Engineer: The starting design is a 113-residue nanobody against a chalcone isomerase domain-containing protein from Rhodoferax. How does it sit?

Target: MHTACQTTDGTTLSSSSRITRRSVLAAPLLLLSGVPAQASNLATPFKAPALWPEVAANLPQASWSGSAQLRFFGMAIYQAQLWVGAGFRARDYGQFPLALSLTYQRRVSGQTLAERSLDEMQRQTTLNAAQQADWLSAMQTLFVDVAANDRLTGVHLPEQGARFFLNGRSLGEVADPVFSHRFFGIWLDTTTSHPDLRVALLAAAPA

Starting nanobody: DVQLQASGGGSVQAGGSLRLSCVASQNISSFLVMGWYRQVPGSQRERVALIFEDDIDYAGSVEGRFTISRDNAKNSIYLQMNNLKPEDSAVYYCRADRGNDYWGQGTQVTVSS

Structure prediction before any mutation:
């Protein structure tokens, strides 16, 4: 909107501009809060990060989607970066290739990684006993201890499964598409225990 | 569903020691972070110590005097508090994260000069 003398702000409808420009209720409260809370500065958005070699090699046409910081009780745990494949839609994340890279800021044991991942996957769906045992065993075999500055990358291939890399070197694969869907659902499913992380990771993803 | 029970508070003269315990109702090996906070009436709870794996973070005011530890077999964390000062007087709370944020009930620590 529009002019001061005449407000024809049929404005519940469109951008009309007023939208961002001012302004009023939107301006003071909303003028700068369009950015995701965790990964964004109030004044400076993050640049797209460099494309990691393992992402480039395993995710054709990778597009950067977002980044976020995981903290527990103020303790920084890792910085996450999400890359998505062609055609990606957030509501159907499991149907598209994607890659998630976690650069750890603290040591985490492979056992903690595996056990916590299974707990988070169970927020999404009920797993039967065989799935729980098989998925935990697969993660315990593949996941190693990570140190500060280690990068653990997972690549979701919808019809194949999940590939994992430590600092660009392959750790192997879980050739189970259902596992892979639920594993990346830890961050991307609407049931995630960290909805702010999800919003930040999907910030630049196509709708 | 997870309950945390803190104990071990009491009264002690300055320079003394106390050991706080926090027992969880479920296996603590699946918790990512646990720790201790304290609160003086009229103030917000402040962090005292956190433990994540082998990684420990202390508030500067207690570093060198307090030691947090974890015993998975007893589903417990502890806070050993040595060389206590009157400003350490507070209600101490344990806290844990397992997808949800859990707090224990407090235990009072009173340090007299």
């Amino acid at each position: 909107m529009h002019t001061a003398c005449q407000t024809t702000d049929g404005t519940t409808l469109s951008s009309s501009s007023r939208i961002t420009r001012r302004s009023v209720l939107a301006a003071p409260l909303l003028l700068l809060s369009g950015v995701p809370a965790q990964a964004s500065n109030l004044a400076t958005p993050f640049k797209a990060p460099a494309l990691w070699p393992e992402v480039a090699a395993n995710l054709p046409q990778a597009s950067w989607s977002g980044s976020a910081q995981l903290r527990f009780f103020g303790m920084a745990i890792y910085q996450a970066q999400l890359w998505v494949g062609a055609g990606f839609r957030a509501r159907d994340y499991g149907q598209f290739p994607l890659a998630l890279s976690l650069t750890y800021q603290r040591r985490v044991s492979g056992q903690t990684l595996a056990e916590r991942s299974l707990d988070e996957m169970q927020r999404q769906t009920t797993l039967n006993a065989a799935q729980q045992a098989d998925w935990l065993s697969a993660m315990q075999t593949l996941f190693v201890d990570v140190a500060a500055n280690d990068r653990l990358t997972g690549v979701h291939l919808p019809e194949q499964g999940a590939r994992f890399f430590l600092n660009g070197r392959s750790l192997g694969e879980v050739a189970d598409p259902v596992f892979s869907h639920r594993f990346f659902g830890i961050w991307l499913d609407t049931t995630t225990s960290h909805p702010d992380l999800r919003v930040a990771l999907l910030a630049a993803a196509p709708a | 569903d997870v309950q945390l029970q803190a104990s071990g508070g009491g009264s002690v003269q300055a320079g003394g020691s106390l050991r706080l315990s926090c027992v969880a109702s479920q296996n603590i090996s699946s918790f990512l972070v646990m720790g201790w906070y304290r609160q003086v009436p009229g103030s917000q709870r402040e962090r005292v110590a956190l433990i994540f794996e082998d990684d420990i973070d202390y508030a500067g005011s207690v570093e060198g005097r307090f030691t947090i530890s974890r015993d998975n077999a007893k589903n417990s964390i502890y806070l050993q508090m040595n060389n206590l000062k009157p400003e350490d007087s507070a209600v101490y709370y344990c806290r844990a994260d397992r997808g949800n944020d859990y707090w224990g009930q407090g235990t009072q620590v009173t340090v007299s000069s």

Analyst: All structures and outcomes here are computed, not measured. Numbering is sequential along each chain. The binder's Leu32 and Val33 (CDR1), Leu50 and Phe52 (CDR2), and Arg95 and Asp97 (CDR3) cover a hydrophobic target patch around Phe72, Phe73 and Met75. Its Glu53, Asp54 and Asp55 make polar contacts with the target's Arg106–Thr112 stretch.

Engineer: Do Val33Ala and Asp101Tyr improve complementarity?

Analyst: No, predicted binding worsens sharply. Val33 lies against the target's Phe72 and Phe73, while CDR3's Asp101 grazes Phe73. The variant has no reliable pose, and this round cannot separate the swaps.

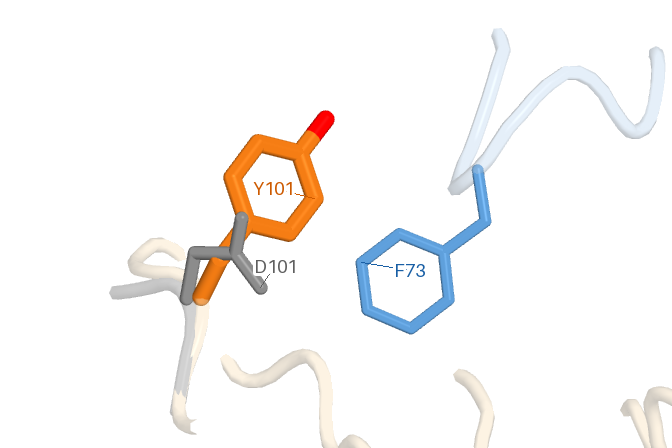
Asp101Tyr overlaid on the earlier pose near Phe73, with the old side chain gray, the new orange and target residues blue. In every panel, a dashed line is a polar contact in that particular model; the text follows the consensus of the predictions, so the two can differ.

Engineer: Do Val33Ala and Asp54Glu undermine the current lead?

Analyst: Yes, predicted binding falls. The pose moves, though Ala33 still meets both target phenylalanines and Glu54 keeps the salt bridge to the target's Arg107. Alanine may fill less space, but either swap could be responsible.

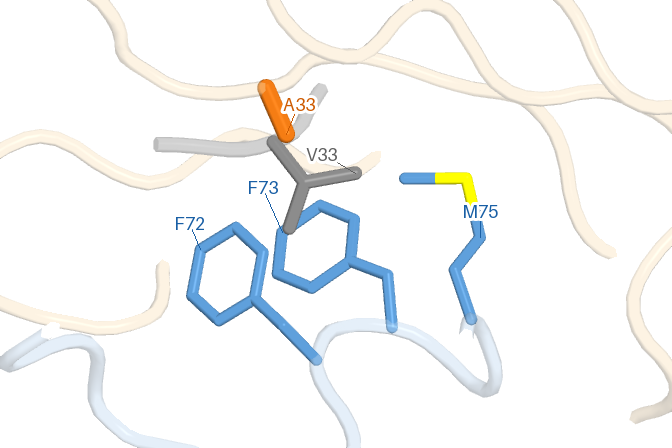
Val33Ala beside the target's Phe72, Phe73 and Met75.

Engineer: Is Asp101Tyr alone worth synthesizing for tighter binding?

Analyst: No, it is expected to bind far worse. Replacing the small acid beside the target's Phe73 with a bulky ring is enough to leave this design without a dependable pose.

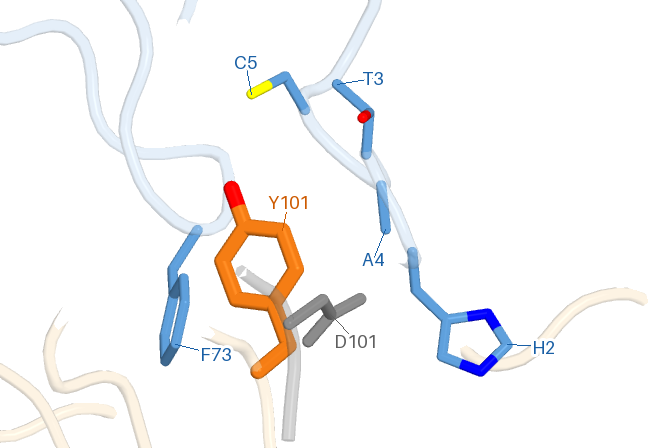
Asp101Tyr with the target's Phe73 and His2 through Cys5.

Engineer: Do Met34Leu and Asp101Tyr improve or worsen binding?

Analyst: They greatly worsen it in the prediction. CDR1's Met34 has no consistent target contact, and leucine there fails to rescue the uncertain pose seen with Tyr101.

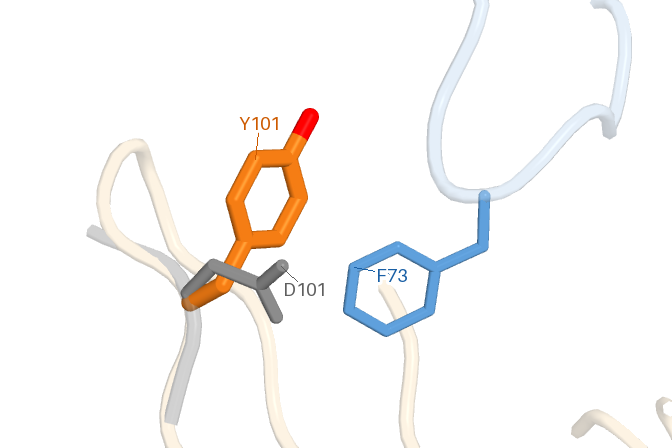
Asp101Tyr overlaid on the earlier pose near the target's Phe73.

Engineer: Could Met34Leu with Asp54Glu give a tighter hold?

Analyst: No, the modelled hold is looser. Leu34 stays off the target, the pose changes, and Glu54 loses the salt bridge to Arg107. That loss may contribute, though neither swap is isolated.

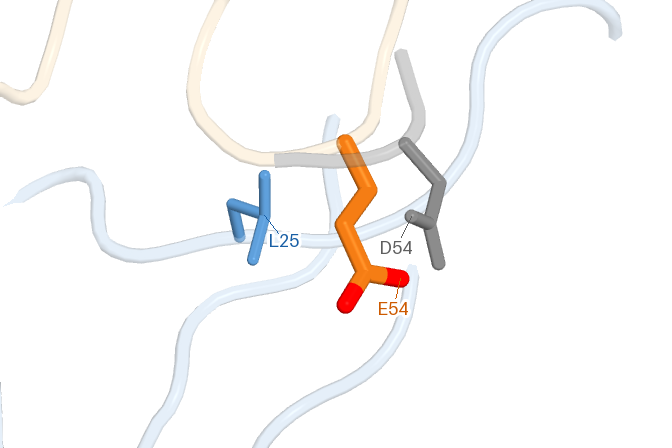
Asp54Glu near the target's Leu25, with the old binder overlaid on the new pose.

Engineer: Do Asp97Phe and Gly99Lys improve complementarity?

Analyst: Yes, predicted binding improves, making this the current lead. In an adjusted pose, Phe97 replaces a charge with a ring against the target's Phe72 and Phe73. Gly99 only brushes Arg116 and Ser193, whereas Lys99 forms a salt bridge with the target's helical Asp119. Both CDR3 swaps look chemically suitable, so the credit stays with the pair.

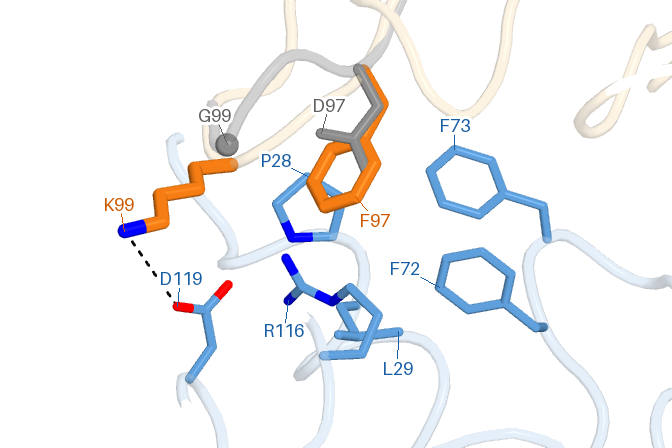
Asp97Phe and Gly99Lys near the target's Phe72, Phe73, Arg116 and Asp119, with the old binder overlaid on the new pose.

Engineer: Does Phe52Tyr undermine the current lead?

Analyst: Yes, computed binding weakens. Phe52 nestles among the target's Phe72, Met75, Ile77, Arg106 and Val108. Tyrosine loses Val108 as the binder shifts, suggesting its hydroxyl suits this largely nonpolar site poorly.

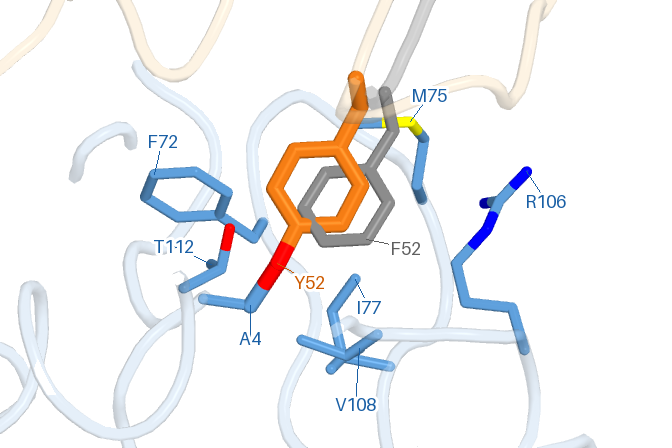
Phe52Tyr among the target's Phe72, Met75, Ile77, Arg106 and Val108.

Engineer: Is Leu32Pro with Glu53Arg worth making?

Analyst: No, predicted binding is far worse, with no trustworthy pose. Leu32 rests on the target's Phe72 and Arg116, and Glu53 hydrogen-bonds to Ser109 and Thr112. Proline could distort CDR1, while arginine cannot replace glutamate as a hydrogen-bond acceptor. Either might be responsible.

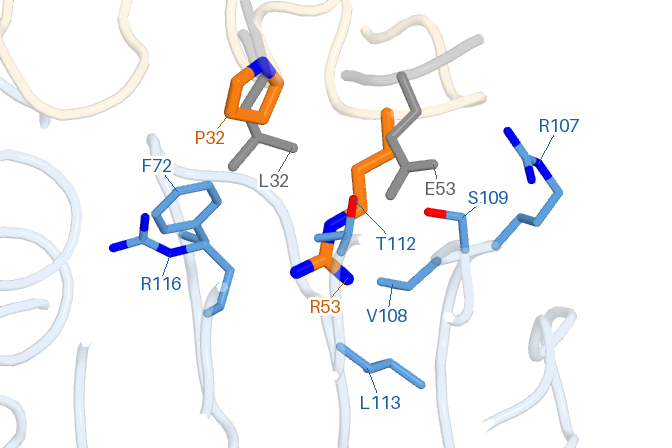
Leu32Pro and Glu53Arg overlaid on the earlier pose near the target's Phe72, Ser109, Thr112 and Arg116.

Engineer: Does Asp101Tyr improve or worsen binding on the current lead?

Analyst: It improves predicted binding and is carried forward. Asp101 has no lasting contact here, but Tyr101 packs against the target's Phe73. As the pose shifts, Phe97 gains Arg116, while Glu53 leaves Val108 and Asp55 loses its Arg106 salt bridge. Tyrosine hurts the starting design, so Phe97 and Lys99 plausibly create a setting where the ring fits.

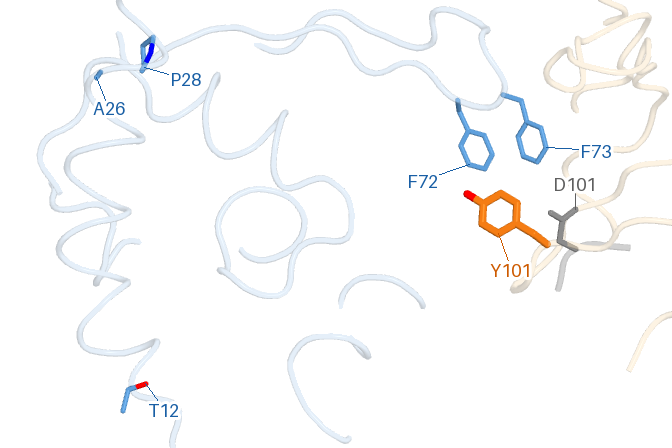
Asp101Tyr near the target's Phe72 and Phe73.

Engineer: Could Ile28Thr tighten the hold?

Analyst: No, the predicted hold stays similar, so the current lead stands. Neither side chain at this CDR1 position engages the target steadily. Leu32 slips off the target's Phe72 without evident cost.

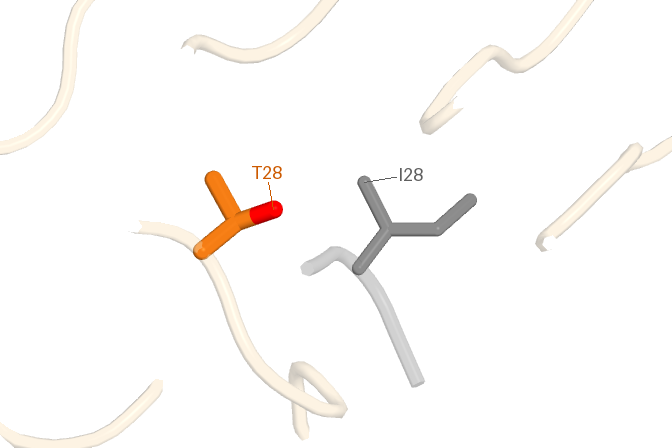
Ile28Thr, with the old binder overlaid on the new pose and no target residue close enough to draw.

Engineer: Does Asp54Glu alone improve complementarity?

Analyst: No, modelled binding is about unchanged, and Asp54 stays. The longer acid merely skims the target's Arg107 instead of forming a salt bridge. In the shifted pose, Asp55 regains its pairing with Arg106, perhaps compensating.

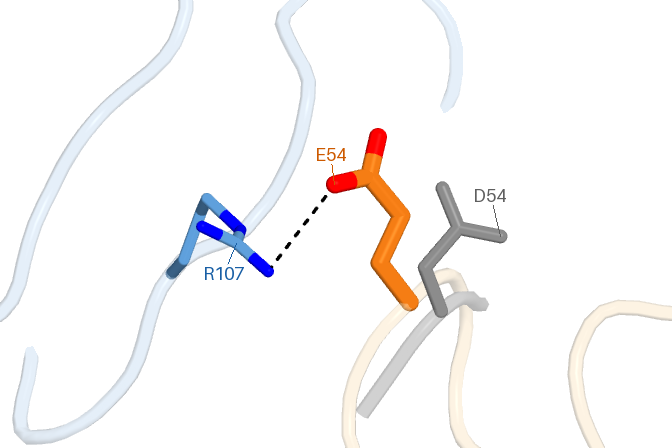
Asp54Glu near the target's Arg107, with the old binder overlaid on the new pose.

Engineer: Do Glu53Leu and Tyr101Phe undermine the current lead?

Analyst: Yes, severely, according to the prediction, and no convincing pose emerges. Leucine cannot reproduce Glu53's salt bridge to the target's Arg107 or its side-chain hydrogen bonds around Ser109 and Thr112. Phe101 keeps the ring that meets Phe73, so I suspect position 53, though the lost hydroxyl could matter.

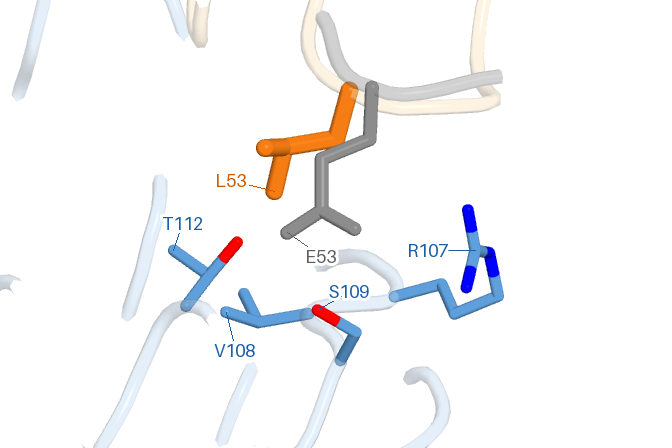
Glu53Leu overlaid on the earlier pose near the target's Arg107, Ser109 and Thr112.

Engineer: Is Leu32Gly worth synthesizing?

Analyst: No, it is expected to bind much worse, and its placement becomes uncertain. Leu32 spans the target's Phe72 and the helical Thr112 and Arg116. Glycine removes that packing and may also loosen CDR1.

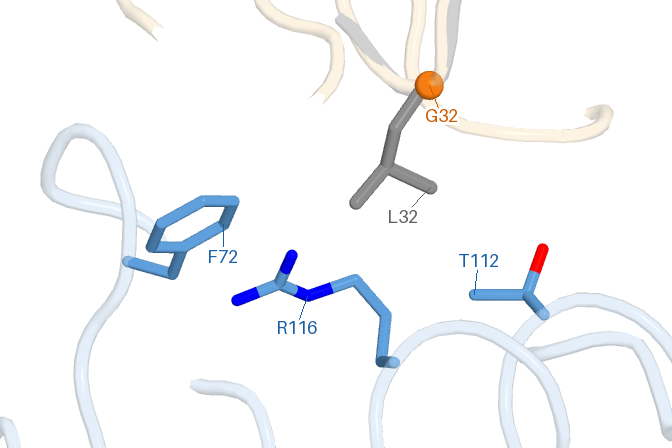
Leu32Gly overlaid on the earlier pose near the target's Phe72, Thr112 and Arg116.

Engineer: Do Met34Leu and Asn100Gly improve or worsen binding?

Analyst: They improve predicted binding, and both join the current lead. Neither position steadily touches the target before or after, and Leu32 loses Phe72, so contacts don't explain the gain. One or both swaps might help the loops settle.

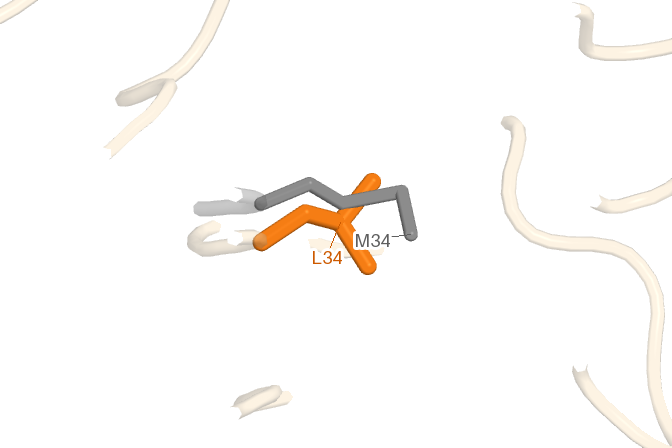
Met34Leu, with no target residue close enough to draw.

Engineer: Could Val33Ala with Asp54Glu tighten the hold now?

Analyst: No, the computed hold loosens. Ala33 retains both target phenylalanines, and position 54 only grazes Arg107 either way. The binder shifts, bringing Leu32 and Phe52 onto Phe72 and Tyr37 onto Phe73, while Asp57 leaves Met75. Since Asp54Glu alone looks neutral on the previous lead, the smaller Ala33 is the likelier cause.

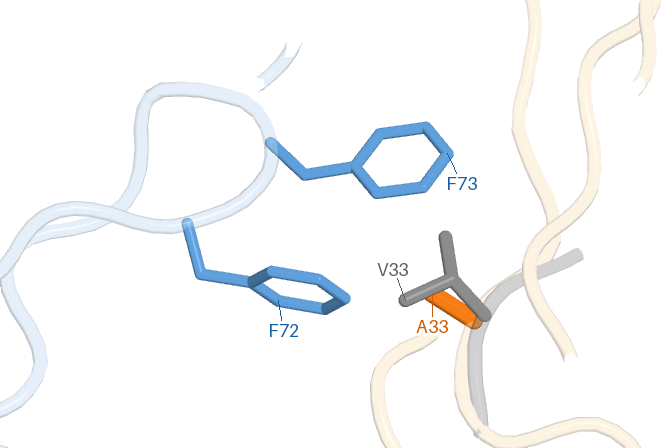
Val33Ala beside the target's Phe72 and Phe73.

Engineer: Which design comes out best?

Analyst: The one carrying Met34Leu, Asp97Phe, Gly99Lys, Asn100Gly and Asp101Tyr. Its predicted binding is far better than the start's, with a confidently modelled interface.

Final nanobody: DVQLQASGGGSVQAGGSLRLSCVASQNISSFLVLGWYRQVPGSQRERVALIFEDDIDYAGSVEGRFTISRDNAKNSIYLQMNNLKPEDSAVYYCRAFRKGYYWGQGTQVTVSS

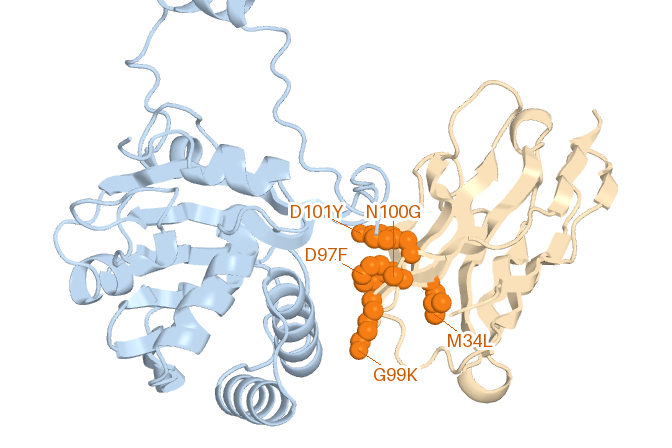
The final complex, with the target pale blue, the binder pale orange and changed side chains as orange spheres.

Engineer: What does this target want from a binder?

Analyst: The predictions favor hydrophobic cover around the target's Phe72, Phe73, Met75 and Ile77, supplied by the binder's Val33, Leu50, Phe52 and Phe97, with Leu32 against the neighboring helix. Tyr101 adds packing on Phe73, but helps only once Phe97 and Lys99 are present.

They also favor matched polar groups: Glu53 hydrogen-bonding to the target's Ser109 and Thr112, a CDR2 acid pairing with Arg107 (Asp55 in the final design), and Lys99 meeting Asp119. Leu34 and Gly100 help as a pair without steady contact.

They disfavor glycine at 32, a hydroxyl on the ring at 52 and, less certainly because those swaps come paired, proline at 32, alanine at 33 or losing the acid at 53.